# Fitting a minibinder to a Clostridium sigma factor

An arginine juts from a helix of a putative sigma factor from Clostridium, flanked by two lysines. Beside this positively charged strip lie several hydrophobic side chains and a short loop.

Target sequence: MDLYKKTEQLLNSYVEMEVEIENSLLEIGEIRNDNDIRAINFNEKSSKTNKVNKDVENRVVNKEDRINYYLNIINKNKTIIKKIENSTKVLTQLEKDVIELKYFHNPILSRKEISRKIQLTPAAIDKIKIRAIQKMMKFL

The binder, an 88-residue miniprotein, meets this site with two helices.

Starting sequence: SKIYDEFMEIKQPIQKIAEPLEAIFLKLLKKEQRLRKEGKTKEAEEVKALKEAVAAKIDEVNKAEDPVDEILAILEEQMRRAGGGNHN

Computed backbone of the complex, before any changes:
């Protein structure tokens, strides 16, 4: 398998992983608020039996499992993002700037837009990109 | 093959020239931007001219890799065709 291509695929996922973290945090907040409201309303309507207590206990367990699902996504994505960021420490500043504009920028910038921002030809930026990925891939 | 590795090693000096030029380019870009924010337009234009000259030299240095890449492509094809015939 081509290590360069695997590294580039990982870099292409950077923004997606950040969005997944943000959305997972929102989902956790929704679960905490929504389950509290529903548990209150359920208890008001069905306050009679040990069966009701077991149903509430099962909902609390399910709440924790749902939250843990999103926490696992957050932790996994944060770990991968941190490894990517650590691998940029071996780059020159211009190499970092090219990697950031190409892979970490949202929205995605065209080759021409990156050329205008850095004020180098697209061909020069391509060379910087290739060299940067070759340096980073040794640490990923 | 050792010849292939020797040609790959020729690319390293070229990259070692390009990297310092790129660092100088970035310093000039940041200096130009600062001078324009300070309203020092004439000084910014002088820095811009030097910046653009350095960018052109980066392109010239990068072109030095083209002959090496052409030879590497020939060697890669020879190695592919001789996958069982090389004296190794």
């Amino acid at each position: 398998m081509d290590l360069y291509k695997k590294t580039e695929q990982l870099l292409n996922s950077y923004v997606e992983m950040e969005v997944e973290i943000e959305n997972s945090l929102l989902e956790i907040g929704e679960i905490r608020n929504d389950n509290d409201i529903r548990a209150i309303n359920f208890n008001e309507k069905s306050s009679k039996t040990n069966k009701v207590n077991k149903d509430v206990e099962n909902r609390v367990v399910n709440k924790e499992d749902r939250i843990n699902y999103y926490l696992n996504i957050i932790n996994k994505n944060k770990t991968i993002i941190k490894k990517i960021e650590n691998s940029t420490k071996v780059l020159t500043q211009l190499e970092k700037d090219v990697i950031e504009l190409k892979y970490f920028h949202n929205p995605i910038l065209s080759r021409k837009e990156i050329s205008r921002k850095i004020q180098l030809t697209p061909a020069a930026i391509d060379k910087i990109k290739i060299r940067a990925i070759q340096k980073m891939m040794k640490f990923l | 093959s050792k010849i292939y590795d020797e040609f790959m090693e020729i690319k390293q000096p070229i990259q070692k020239i390009a990297e310092p030029l790129e660092a100088i380019f970035l310093k000039l870009l940041k200096k130009e931007q600062r001078l324009r924010k300070e309203g020092k337009t004439k000084e910014a234009e002088e820095v811009k001219a030097l910046k653009e000259a350095v960018a052109a030299k980066i392109d010239e240095v990068n072109k030095a890799e083209d002959p090496v890449d052409e030879i590497l492509a020939i060697l890669e094809e020879q190695m592919r065709r001789a996958g069982g015939g090389n004296h190794n």

All structures and binding effects here come from computation, and none has been measured in a laboratory. Each trial makes substitutions in the parent, the best binder so far, and is compared with it.

## Trial 1: lysine 51 to proline

The binder's Lys51, in helix 2, hydrogen-bonds to Gln119 in the target's loop. What does proline do here?

Prediction: Computed binding goes down sharply, and no reliable pose emerges. Proline cannot donate that hydrogen bond and probably disrupts the helix too.

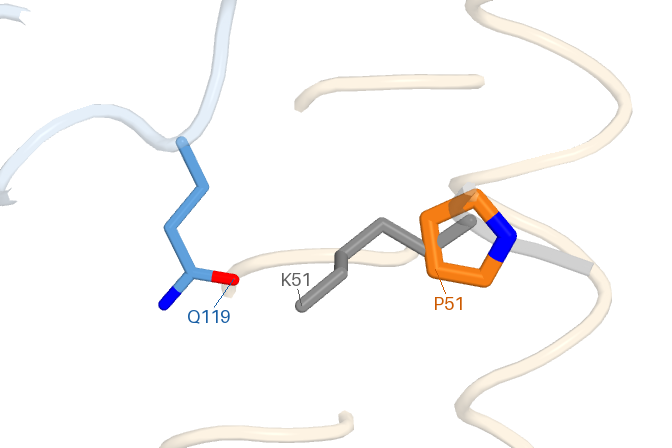
Lysine 51 to proline, overlaid on the parent's pose near target Gln119, with the old side chain gray, the new one orange and the target blue. Throughout, dashed lines are the polar contacts of just the one model drawn; only those that persist from model to model count as bonds in the text.

## Trial 2: glutamate 22 to lysine

In helix 1, Glu22 forms a salt bridge with target Arg131 and rests against Leu94 and Ile128, close to the like-charged Glu95. What if its charge is reversed?

Prediction: The variant is predicted to bind far more weakly, with no dependable placement. Repulsion from Arg131 likely outweighs any attraction to Glu95.

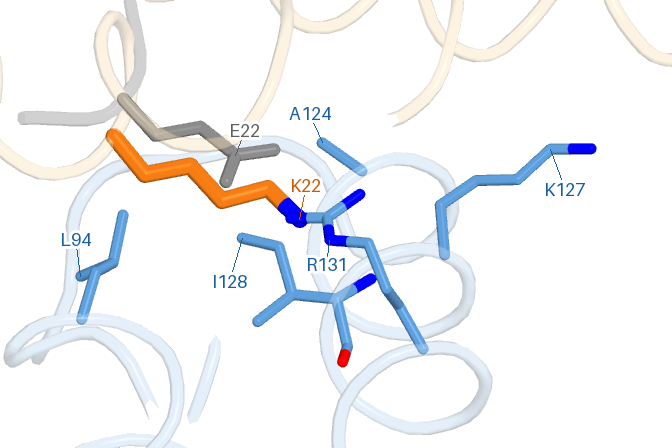
Glutamate 22 to lysine, overlaid on the parent's pose near target Leu94, Ile128 and Arg131.

## Trial 3: phenylalanine 25 to histidine

Phe25, in helix 1, lies against target Ile118, Gln119 and Leu120. How does a smaller, polar ring fare?

Prediction: Computed binding goes up, and this becomes the parent. His25 still touches Leu120 and hydrogen-bonds to the backbone of Ile118 and Gln119, while binder Leu29 gains contact with Ile118. Histidine seems to satisfy backbone groups that phenylalanine could only cover.

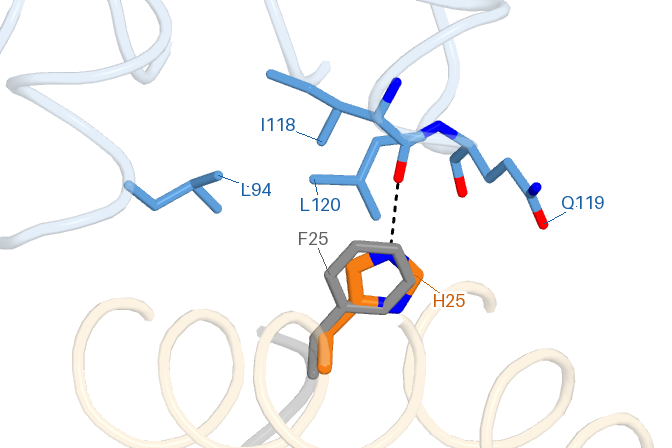
Phenylalanine 25 to histidine, with target Ile118, Gln119 and Leu120.

## Trial 4: glutamate 52 to aspartate

Glu52, in helix 2, has no lasting contact with the target. Does shortening it matter?

Prediction: Computed binding is essentially unchanged, so the parent stays. Asp52 keeps the charge and likewise finds no partner.

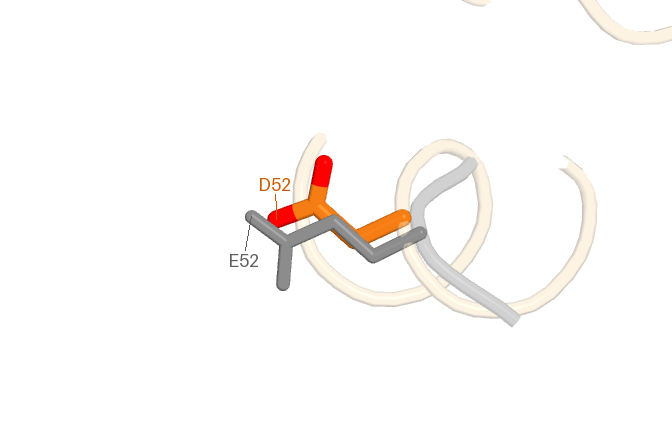
Glutamate 52 to aspartate, with no target residue close enough to show.

## Trial 5: glutamate 19 to methionine

Glu19, in helix 1, forms salt bridges with target Arg131 and Lys135, touches Thr92 and sits near Glu95. What happens without its charge?

Prediction: Computed binding holds level, and the parent is kept. Met19 touches only Arg131. Relief from Glu95's repulsion may offset the lost bridges.

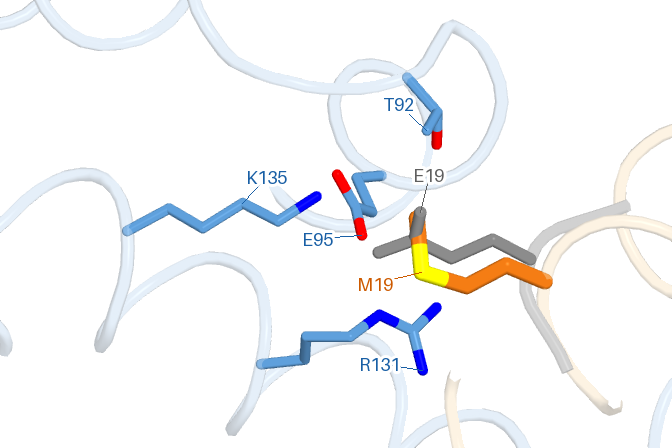
Glutamate 19 to methionine, with target Thr92, Glu95, Arg131 and Lys135.

## Trial 6: glutamate 22 to arginine

The parent's Glu22 pairs with target Arg131 beside Leu94 and Ile128. How does arginine compare?

Prediction: It is predicted to weaken binding severely, leaving no trustworthy pose. As with lysine, a positive charge facing Arg131 is the likely problem.

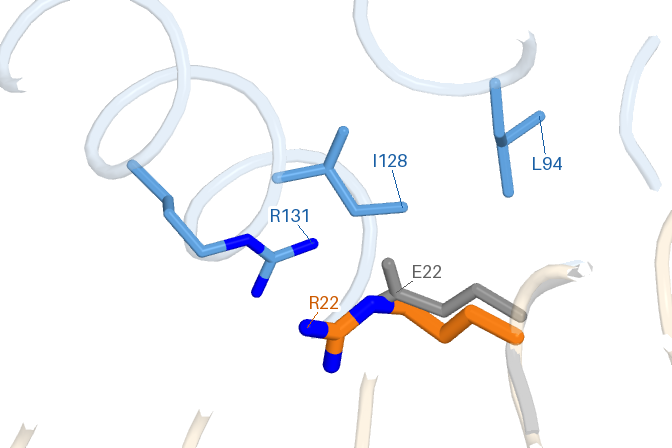
Glutamate 22 to arginine, overlaid on the parent's pose near target Leu94, Ile128 and Arg131.

## Trial 7: positions 25, 51, 55 and 62

This trial combines histidine 25 to glutamine, lysine 51 to isoleucine, alanine 55 to proline and asparagine 62 to isoleucine. His25 and Lys51 hydrogen-bond to the target's loop, Ala55 grazes it, and Asn62 touches target Lys127. What is the joint effect?

Prediction: Computed binding goes down steeply, and the pose becomes uncertain. Proline within helix 2 and the removal of hydrogen-bonding groups are plausible causes that cannot be separated here.

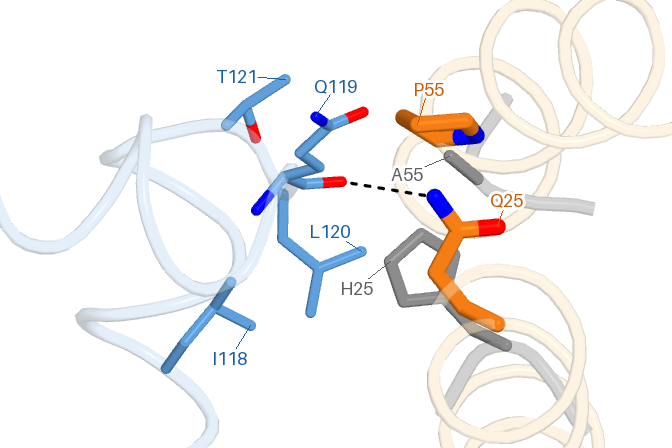
Histidine 25 to glutamine and alanine 55 to proline, with target Ile118 through Thr121.

## Trial 8: positions 15, 19, 32 and 51

The substitutions are glutamine 15 to leucine, glutamate 19 to arginine, glutamate 32 to glutamine and lysine 51 to isoleucine. Gln15 touches target Arg131, and Glu19 pairs with Arg131 and Lys135. Glu32 brushes target Gln119, which hydrogen-bonds to Lys51. How does the combination fare?

Prediction: This design is predicted to bind much more weakly and lacks a convincing pose. Arg19 may repel the positive strip, though no single substitution can be blamed.

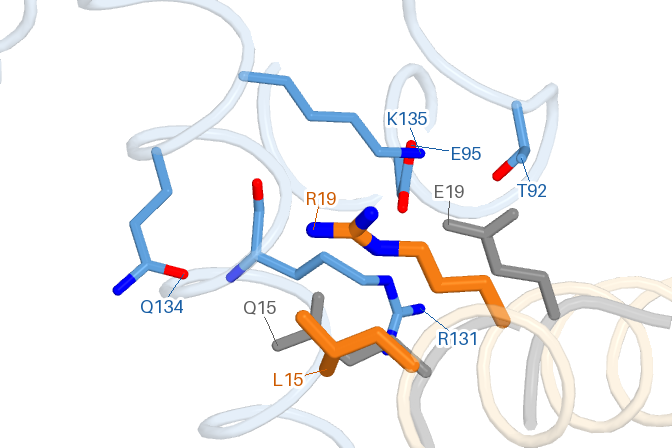
Glutamate 19 to arginine and glutamine 15 to leucine, overlaid on the parent's pose near target Arg131, Gln134 and Lys135.

## Trial 9: asparagine 62 to glutamate

Asn62, in helix 2, leans on target Lys127. What does a negative charge do there?

Prediction: Computed binding goes down. Glu62 keeps that contact and bridges to target Arg131, while binder Asp66 pairs with Lys127 and binder Glu19 stops packing against Arg131. The acids may compete for the arginine, but the contacts offer no clear explanation.

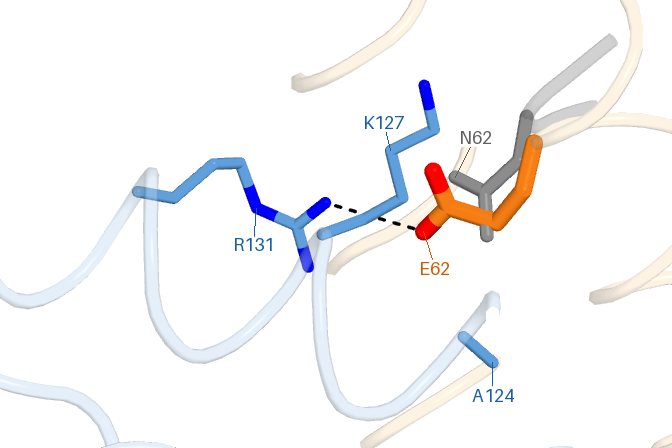
Asparagine 62 to glutamate, with target Ala124, Lys127 and Arg131.

## Trial 10: leucine 26 to isoleucine

Leu26, in helix 1, nestles against target Gln93 and Leu94. Does moving its branch point matter?

Prediction: The substitution is predicted to weaken binding. Ile26 keeps Leu94 but loses Gln93, although binder Asp66 gains a bridge to target Lys127. Branching nearer the backbone probably fits this patch less well.

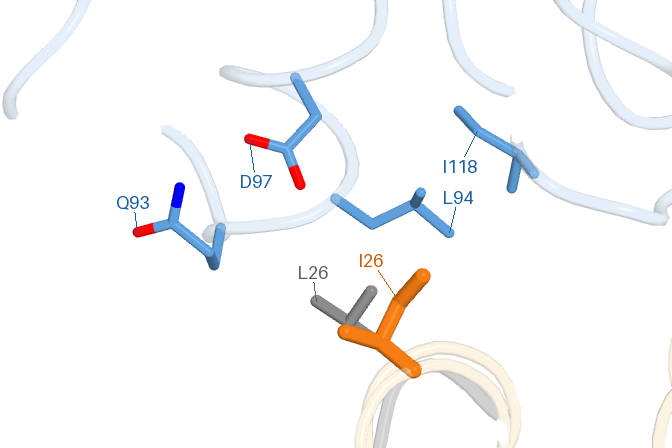
Leucine 26 to isoleucine, with target Gln93, Leu94, Asp97 and Ile118.

## Trial 11: glutamate 19 to tyrosine

Glu19 touches target Thr92 and bridges to Arg131 and Lys135. How does an aromatic ring do instead?

Prediction: The variant is predicted to bind more weakly. Tyr19 lies against Arg131 and hydrogen-bonds to Lys135, and binder Asp66 again pairs with target Lys127. Since methionine also gives up the salt bridges without penalty, the ring's bulk is the likelier cause.

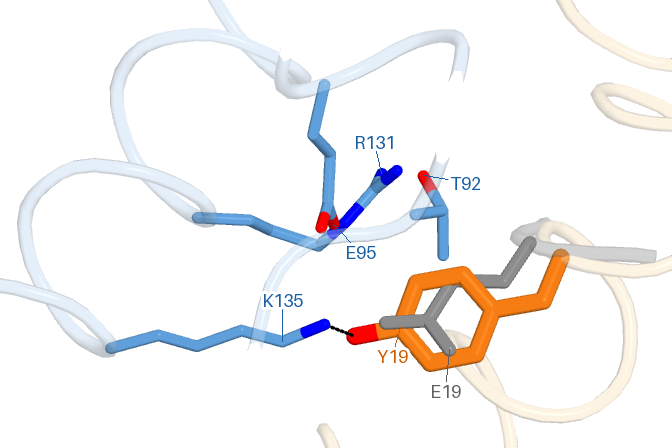
Glutamate 19 to tyrosine, with target Thr92, Glu95, Arg131 and Lys135.

## Trial 12: glutamate 19 to aspartate

Glu19 reaches both Arg131 and Lys135 on the target. What about a shorter acid?

Prediction: Computed binding barely moves, and the parent stays. Asp19 keeps Thr92 and Lys135 but loses Arg131. Binder Met8 and Lys11 gain contacts around target Gln134, perhaps balancing losses at binder Glu22, His25 and Asp59.

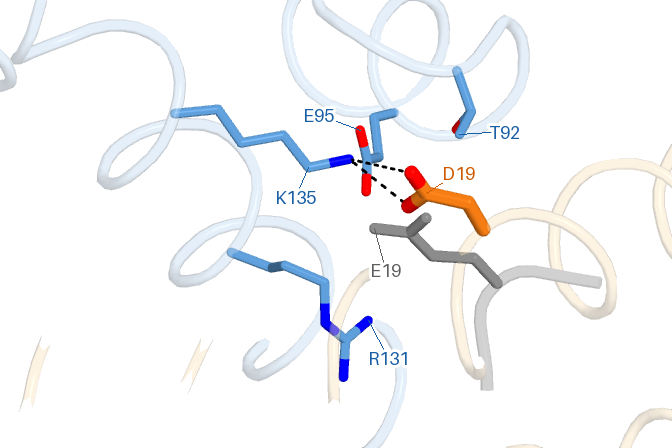
Glutamate 19 to aspartate, with target Thr92, Glu95, Arg131 and Lys135.

## Trial 13: positions 5, 18, 20 and 37

Helix 1 takes aspartate 5 to asparagine, alanine 18 to leucine, proline 20 to lysine and lysine 37 to alanine. Ala18 grazes target Arg131, and the others make no consistent contact. What follows?

Prediction: The set is predicted to strengthen binding and becomes the parent. Leu18 still only grazes Arg131, and the other three remain unengaged. Binder Asn62 gains a backbone hydrogen bond and Asp66 a salt bridge, both with target Lys127, while binder Glu19 stops packing against Arg131. Removing proline may steady the helix, but no trial isolates that substitution.

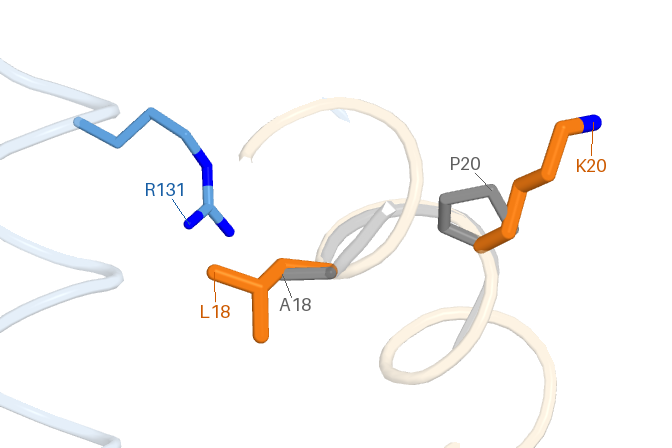
Alanine 18 to leucine and proline 20 to lysine, with target Arg131.

## Trial 14: lysine 42 to alanine

Lys42, in helix 2, has no regular target partner. What does trimming it do?

Prediction: Computed binding stays about the same, presumably because Ala42 is also outside the interface. The parent is retained.

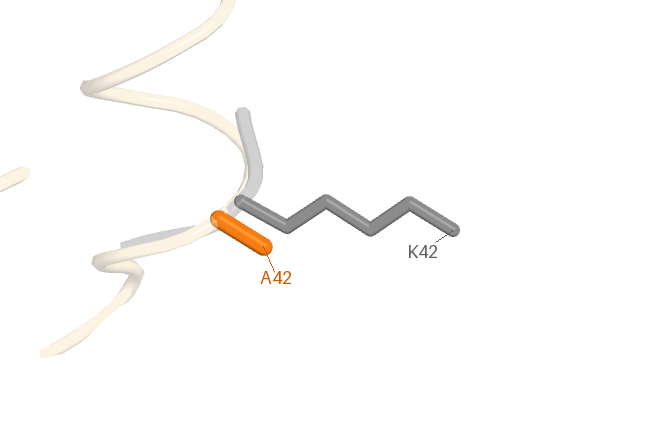
Lysine 42 to alanine, with no target residue close enough to show.

## Trial 15: positions 26, 32, 62 and 66

Here leucine 26 to alanine joins glutamate 32 to aspartate, asparagine 62 to aspartate and aspartate 66 to leucine. Leu26 touches target Gln93 and Leu94, Glu32 skims target Gln119, and Asn62 and Asp66 hold target Lys127. How does the interface respond?

Prediction: Computed binding goes down a long way. Ala26, Asp32 and Leu66 make no lasting contact, and Asp62 touches Lys127 without the hydrogen bond. Binder His25 loses its bond to target Ile118, and binder Glu19 leaves target Thr92. Lost packing and lost polar contacts probably both contribute.

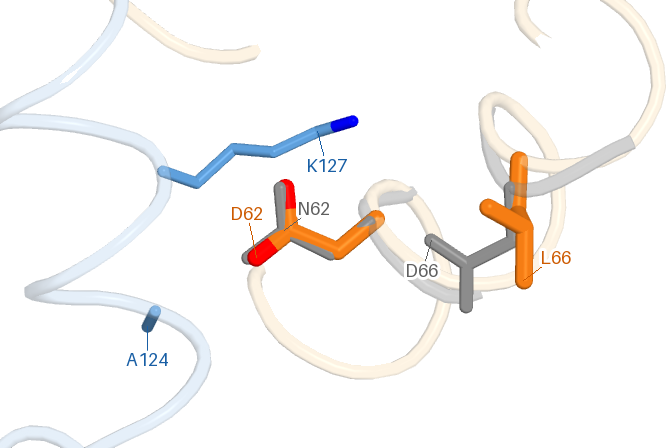
Asparagine 62 to aspartate and aspartate 66 to leucine, with target Ala124 and Lys127.

## Trial 16: alanine 64 to valine

Ala64, in helix 2, makes no persistent target contact. Does extra bulk register?

Prediction: Computed binding is about level, and the parent stays. Val64 remains off the interface, though binder Asn62 loses its backbone bond to target Lys127.

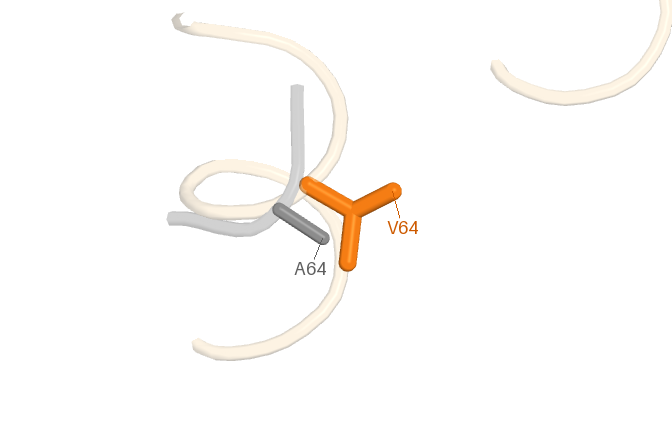
Alanine 64 to valine, with no target residue close enough to show.

## Trial 17: asparagine 62 to glycine

Asn62 meets target Lys127 through packing and a backbone hydrogen bond. What if the side chain goes?

Prediction: Computed binding shows little change, and the substitution is not kept. Gly62 loses the packing but retains the backbone bond, suggesting that the side chain adds little.

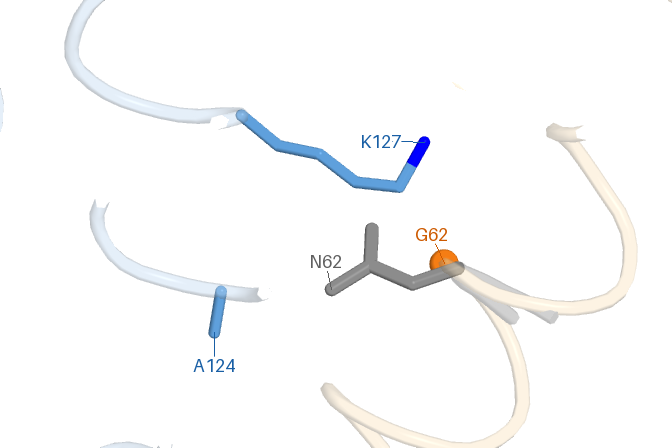
Asparagine 62 to glycine, with target Ala124 and Lys127.

## What this target wants

The best design comes from trial 13, whose four substitutions join phenylalanine 25 to histidine. It is predicted to bind far more tightly than the start, with a confidently modelled interface.

Final sequence: SKIYNEFMEIKQPIQKILEKLEAIHLKLLKKEQRLRAEGKTKEAEEVKALKEAVAAKIDEVNKAEDPVDEILAILEEQMRRAGGGNHN

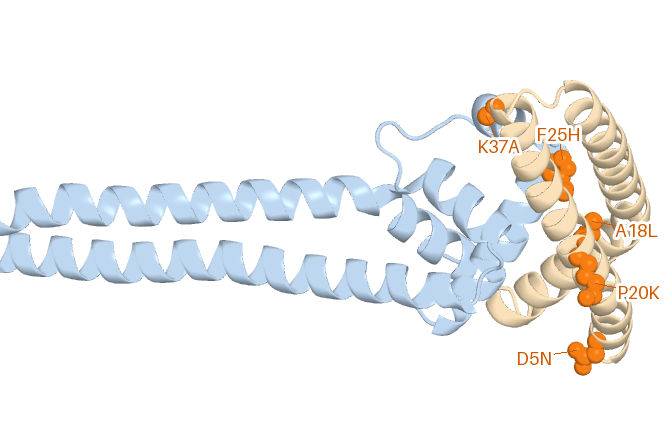
The final complex, with the target pale blue, the binder pale orange and side chains that differ from the start as orange spheres.

On binder helix 1, the predictions favor glutamate at 22 to pair with target Arg131, histidine at 25 to bond with the backbone of target Ile118 and Gln119, and leucine at 26 against target Gln93 and Leu94. Binder Leu29 adds packing beside the loop.

On helix 2, Lys51 and Asp59 hydrogen-bond to target Gln119 and Thr121, while binder Glu65, Asp66 and Asp69 surround target Lys127, though their individual contributions remain unresolved. Binder position 19 accepts glutamate, aspartate or methionine, and position 62 manages without a side chain.

The predictions argue against positive charge at 22, tyrosine at 19, isoleucine at 26, glutamate at 62 and, probably, proline within either helix. Acids appear to suit this positive site only when well placed, since an extra salt bridge does not guarantee tighter computed binding.